Student: The surface our binder covers is a patch of loops, mostly near the N-terminus, on a reactive intermediate/imine deaminase from Bacillota.

The target is: MKFLHSDKAPAAIGPYSQATSANKTIYVSGQLPIVDGELQTDIRKATKASLDNILHIIESEGGKVENIARVGVFMQDLSQFSDMNEVYAEFFGDHKPARSAVQVAALPKGAIIEIEAIAELD

The starting design, a helical minibinder of 67 residues, is: SRLRELVERRRERFFRRWRRVYNALQEFVQRHPGSPEAKEAIEIMERLEGIRARANEAFDAALEALQ

Computed backbone of the complex, before any changes:
Amino acid sequence: MKFLHSDKAPAAIGPYSQATSANKTIYVSGQLPIVDGELQTDIRKATKASLDNILHIIESEGGKVENIARVGVFMQDLSQFSDMNEVYAEFFGDHKPARSAVQVAALPKGAIIEIEAIAELD
Amino acid sequence: SRLRELVERRRERFFRRWRRVYNALQEFVQRHPGSPEAKEAIEIMERLEGIRARANEAFDAALEALQ
């Protein structure tokens, strides 16, 4: 099992890794919507930021968007689901990973969204 | 190009050194969760993350200028 790190995504601060890999499967930790050290508070920008961070981590192992097999979306407020979903659809294009989307009681740092992923390398 | 290679080598060296400090602090936090020193290490790691973000932005800008 490997512990993964991309310099292009926010570092894992705590007793965990940005991702782990085993048998060509990458398990990406939930990504907060941090861009250039700033937590994004607009749902569209935040959705893109979390997804971009996931992609940076996957790319560090030679992966790409089409390798993402499963996505977990954790939102502070599901009334923003349509806005999130528009950015999500733009990010994935024709690719359609399995997905859960749920509302949560709270997220770290008071974030409005957190996104995790599982990728399968070719 | 020779300049692109120079910038890439400096980027690699910077982040290698950054990761060395980061990994040491993260390992300490994993071994001593909840200690006062672990809280201090987490605060330092937050500052290191800010440094990473700014450095990454600067290197990306330099590489774009060399396209």

Tutor: Every structure and outcome we discuss is predicted, and none comes from measurement.

Student: Would switching to tyrosine in place of binder Trp18 improve predicted binding?

Tutor: No, it's a setback. Trp18, on the first helix, rests against target His5 and Ala11. With tyrosine, no reliable bound arrangement emerges, perhaps because a single ring covers too little.

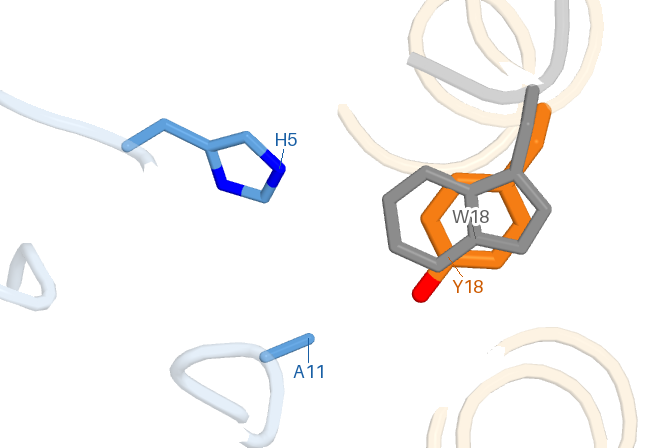
Tyrosine (orange) in place of Trp18 (gray), with target His5 and Ala11 (blue). In every panel, a dashed line is a polar contact in that particular model; the text counts only contacts that most of the models share.

Student: What's the predicted effect of histidine in place of Trp18?

Tutor: Negative. The binder's placement is again uncertain, suggesting that target His5 and Ala11 prefer tryptophan's broad surface to smaller, more polar rings.

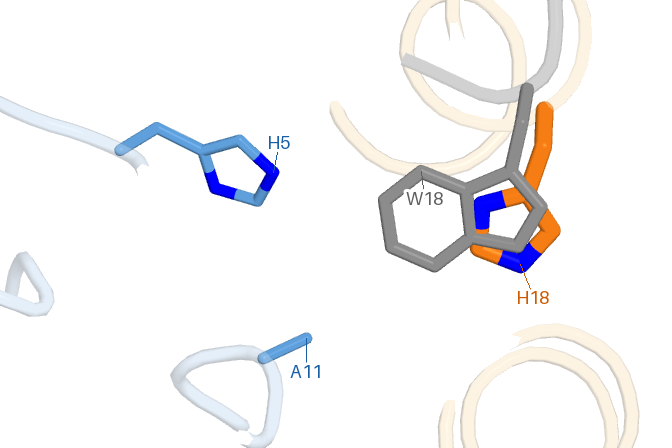
Histidine in place of Trp18, with target His5 and Ala11.

Student: Tell me if lysine in place of Glu57 compromises binding.

Tutor: It doesn't; predicted binding is far stronger, and this becomes the current lead. Glu57, on the second helix, puts a negative charge near target Asp36. Lysine lies against that aspartate, probably turning repulsion into attraction.

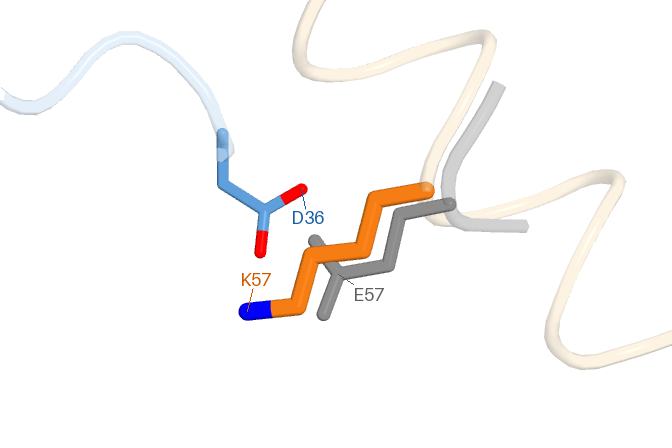
Lysine in place of Glu57, with target Asp36.

Student: Is tyrosine in place of Glu49 an upgrade over the current lead?

Tutor: No, it's a large predicted downgrade. Glu49, on the second helix, touches target Pro10 and hydrogen-bonds to the backbone of target Ala11. The candidate has no convincing docking, possibly because the ring crowds this loop.

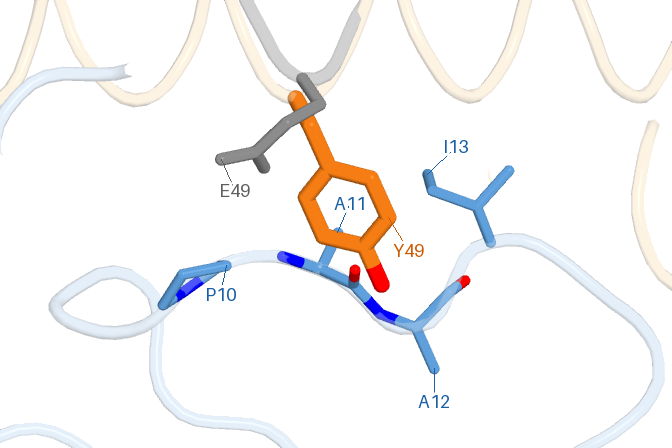
Tyrosine in place of Glu49, overlaid on the earlier pose, with target Pro10 through Ile13.

Student: Would isoleucine in place of Tyr22, with arginine in place of Gln26, improve our hit?

Tutor: No, a major setback is predicted. Tyr22 lies against target Ala11 and Ala12 and hydrogen-bonds to the latter's backbone, while isoleucine only grazes target Ala11 and Ile13. Arginine trades Gln26's backbone bonds with target Gly14 and Tyr16 for one with Ala12. Either first-helix replacement could be responsible.

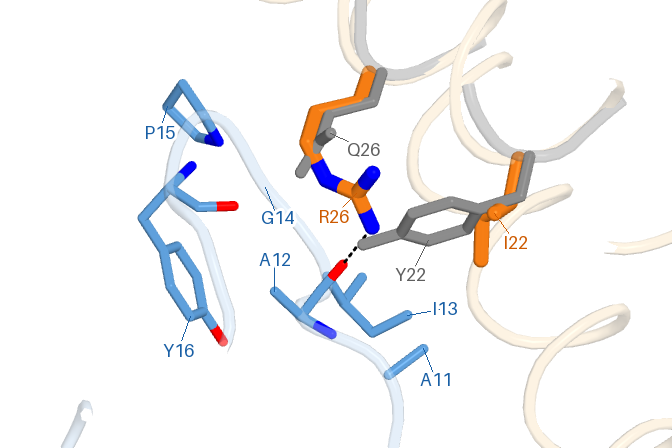
Isoleucine and arginine in place of Tyr22 and Gln26, with target Ala11 through Tyr16.

Student: What's the predicted effect of lysine in place of Arg11, plus arginine in place of Tyr22?

Tutor: Strongly negative, with no dependable placement. Lysine keeps the first helix's positive charge near target Lys8, so I suspect the lost tyrosine ring, though the effects aren't separated.

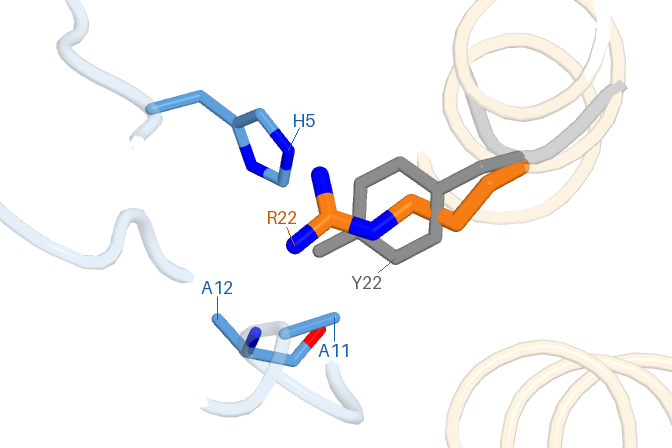
Arginine in place of Tyr22, overlaid on the earlier pose, with target His5, Ala11 and Ala12.

Student: Does asparagine in place of Arg19, with aspartate in place of Val29, compromise binding?

Tutor: Yes, predicted binding suffers badly, and the complex is uncertain. On the first helix, Arg19 touches target His5 and forms a salt bridge with target Asp7, which neutral asparagine cannot do. Val29 brushes target Pro15, an unlikely partner for a charge. Both replacements may hurt.

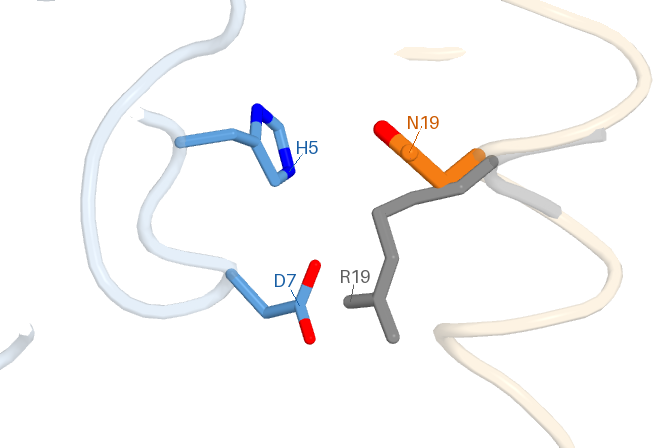
Asparagine in place of Arg19, overlaid on the earlier pose, with target His5 and Asp7.

Student: Is tyrosine in place of Ala53 an upgrade?

Tutor: No, it's a steep predicted downgrade. Ala53, on the second helix, sits against target Asp36. Tyrosine yields no trustworthy fit, suggesting room for a methyl group but not a ring.

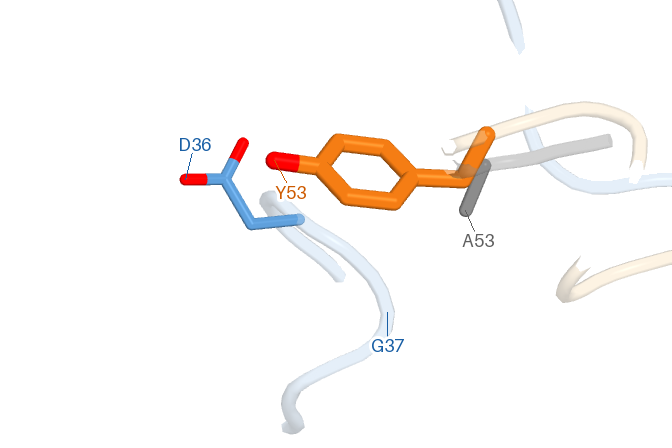
Tyrosine in place of Ala53, with target Asp36 and Gly37.

Student: Would switching to proline in place of Ala24 improve our hit?

Tutor: Yes, it's a predicted improvement, and it joins Lys57 in the current lead. Neither residue steadily touches the target, but binder Val29 gains contact with target Gly14, while binder Tyr22 stops packing against target Ala12. Proline might bend the first helix; the contacts alone don't explain the gain.

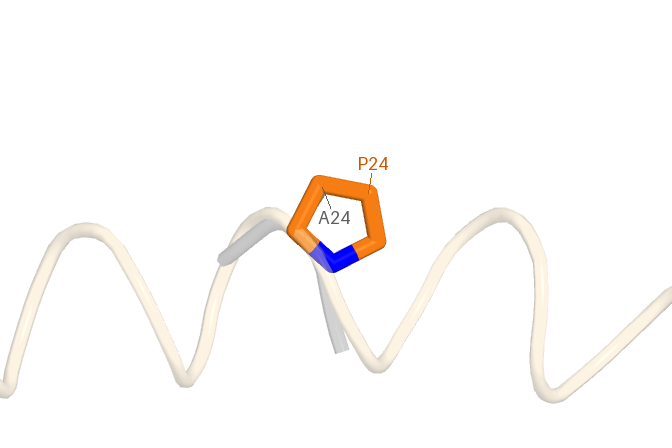
Proline in place of Ala24, with no target residue close enough to draw.

Student: What's the predicted effect of asparagine in place of Phe15, plus glutamate in place of Tyr22?

Tutor: Strongly negative. Phe15 leans on target Asp7, while Tyr22 meets target Ala11 and Ala12. The candidate has no well-defined docking, plausibly because the first helix loses aromatic surface, but neither replacement can be singled out.

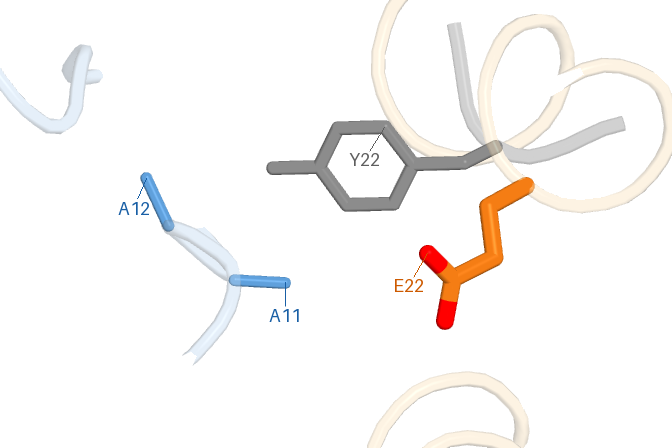
Glutamate in place of Tyr22, with target Ala11 and Ala12.

Student: Tell me if glutamine in place of Glu49 compromises binding.

Tutor: Yes, predicted binding is severely compromised. Glutamate's hold on target Pro10 and Ala11 gives way to an uncertain placement. Glutamine is similar in size, so bulk alone can't explain this position; the carboxylate seems to matter.

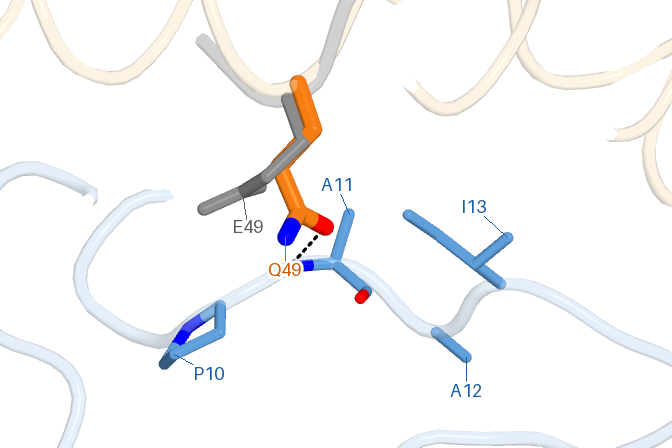
Glutamine in place of Glu49, with target Pro10 through Ile13.

Student: Is phenylalanine in place of Asn23, with isoleucine in place of Val29, an upgrade?

Tutor: Yes, it's a predicted upgrade, and both enter the current lead. Asn23 has no steady partner, whereas phenylalanine reaches from the first helix to target His5. Isoleucine keeps valine's contact with target Pro15 but loses Gly14. The new ring contact may help, though this pair can't apportion the credit.

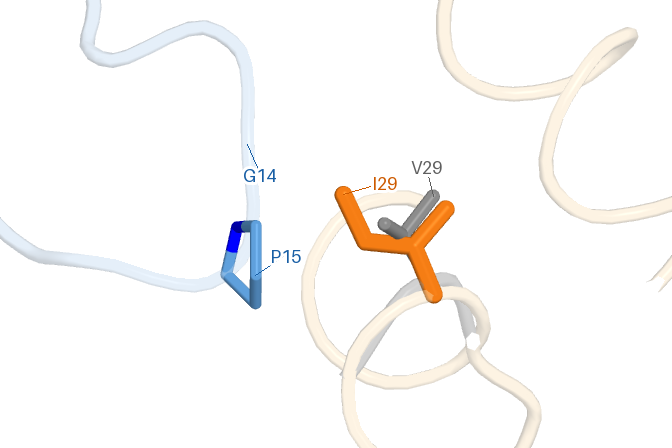
Isoleucine in place of Val29, with target Gly14 and Pro15.

Student: Would glutamine in place of Glu49 improve this new lead?

Tutor: No, it's again a large predicted setback. Here glutamine touches target Pro10, Ala11 and Ile13 and keeps the backbone bond to Ala11, so the contacts don't explain it. A charged acceptor may simply make the stronger bond.

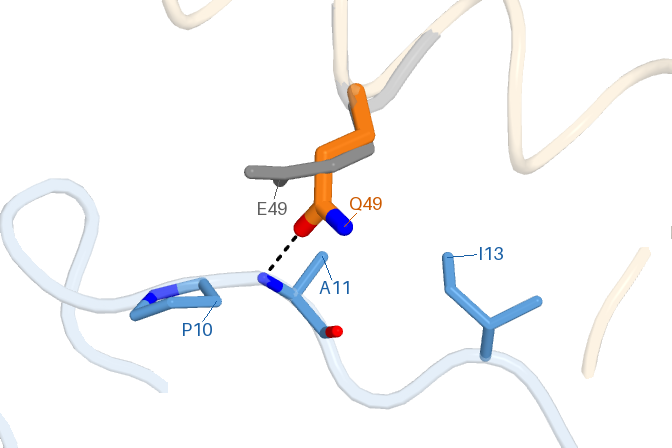
Glutamine in place of Glu49, with target Pro10, Ala11 and Ile13.

Student: What's the predicted effect of glutamine in place of Arg52?

Tutor: Negative. On the second helix, glutamine keeps arginine's backbone bonds to target Asp7 and Ala9 and adds Ala11, but no longer packs against Asp7. Binder Asn56 gains a bond to that aspartate's backbone. However, binder Glu49 leaves target Pro10 and Ala11 for Ile13, and binder Glu46 loses its salt bridge to target Lys109. Those losses may outweigh the gains.

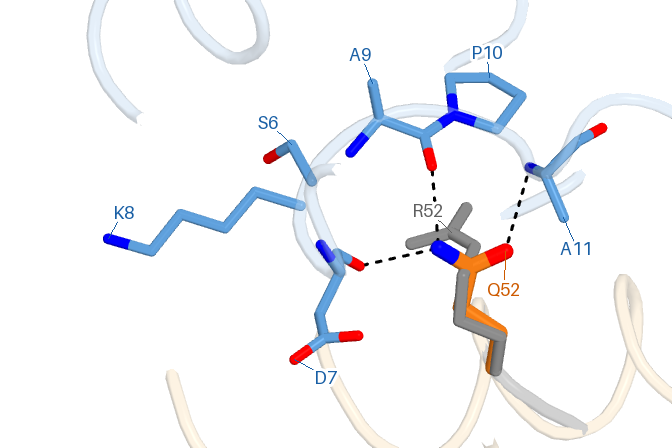
Glutamine in place of Arg52, with target Ser6 through Ala11.

Student: Does valine in place of Gln26 compromise binding?

Tutor: No, predicted binding is about the same, and the current lead keeps Gln26. Valine gives up the backbone bonds to target Gly14 and Tyr16 and merely skims Gly14, so those bonds apparently add little net benefit.

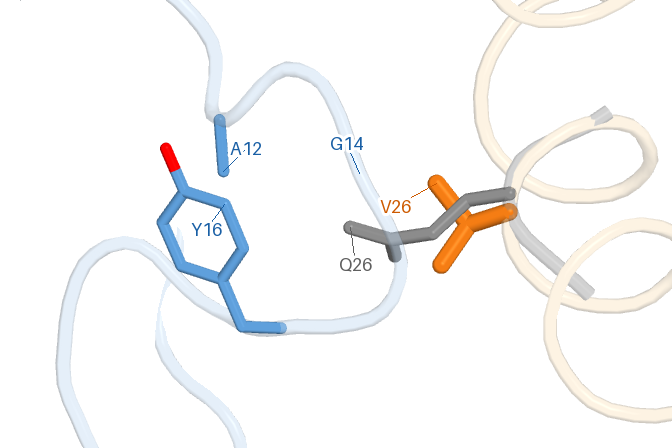
Valine in place of Gln26, with target Ala12, Gly14 and Tyr16.

Student: Is leucine in place of Phe23 an upgrade?

Tutor: No, it's a predicted downgrade. Leucine, like the earlier asparagine, makes no lasting contact with target His5. This suggests that the ring's shape and reach matter beyond hydrophobicity.

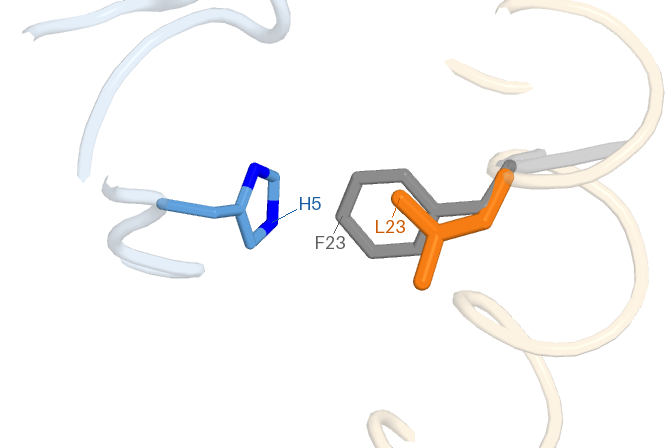
Leucine in place of Phe23, with target His5.

Student: Would tryptophan in place of Arg11, with methionine in place of Trp18, improve our hit?

Tutor: No, a major setback is predicted. Neither new residue holds the target. Binder Tyr22, Gln26 and Glu49 pick up target His5, Ala12 and Ile13 respectively, while binder Ile29 loses target Pro15. Arg11 only grazes target Lys8, so losing Trp18 from target His5 and Ala11 is the likelier cause, consistent with its single replacements.

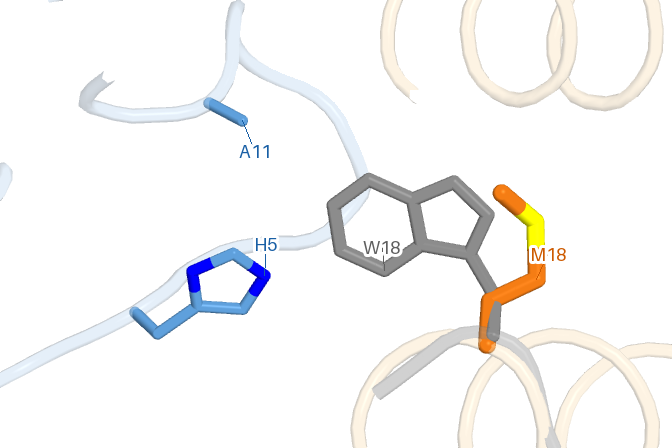
Methionine in place of Trp18, with target His5 and Ala11.

Student: Which candidate is best overall?

Tutor: The one carrying Phe23, Pro24, Ile29 and Lys57, which has a confidently modelled interface and far better predicted binding than the start.

Its sequence is: SRLRELVERRRERFFRRWRRVYFPLQEFIQRHPGSPEAKEAIEIMERLEGIRARANKAFDAALEALQ

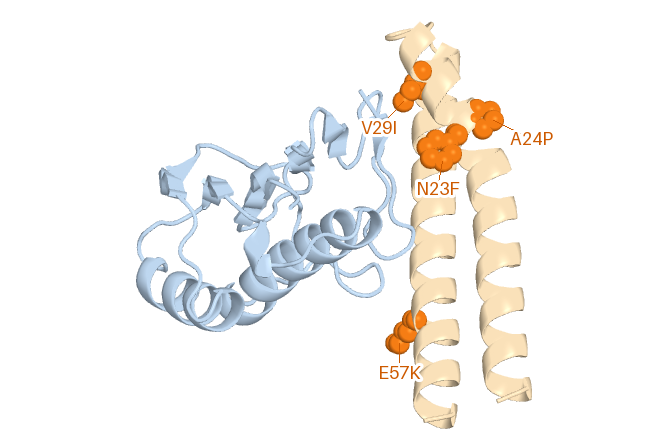
The final complex, with the target pale blue, the binder pale orange and side chains differing from the start as orange spheres.

Student: So what does this target want from a binder?

Tutor: On the first helix, the predictions favor aromatic rings: Trp18 against target His5 and Ala11, and Phe23 against His5. Binder Phe15, Arg19 and Tyr22 look worth keeping, as does a nonpolar residue at 29, although that evidence comes from paired replacements. Proline is favored at 24 for unclear reasons, and position 26 tolerates valine.

On the second helix, they favor Glu49 and Arg52 bonding to the target's loop backbone, with small Ala53 and positive Lys57 beside target Asp36. They argue against smaller side chains at binder position 18, neutral ones at 49 or 52, a bulky ring at 53, and negative charge at 57.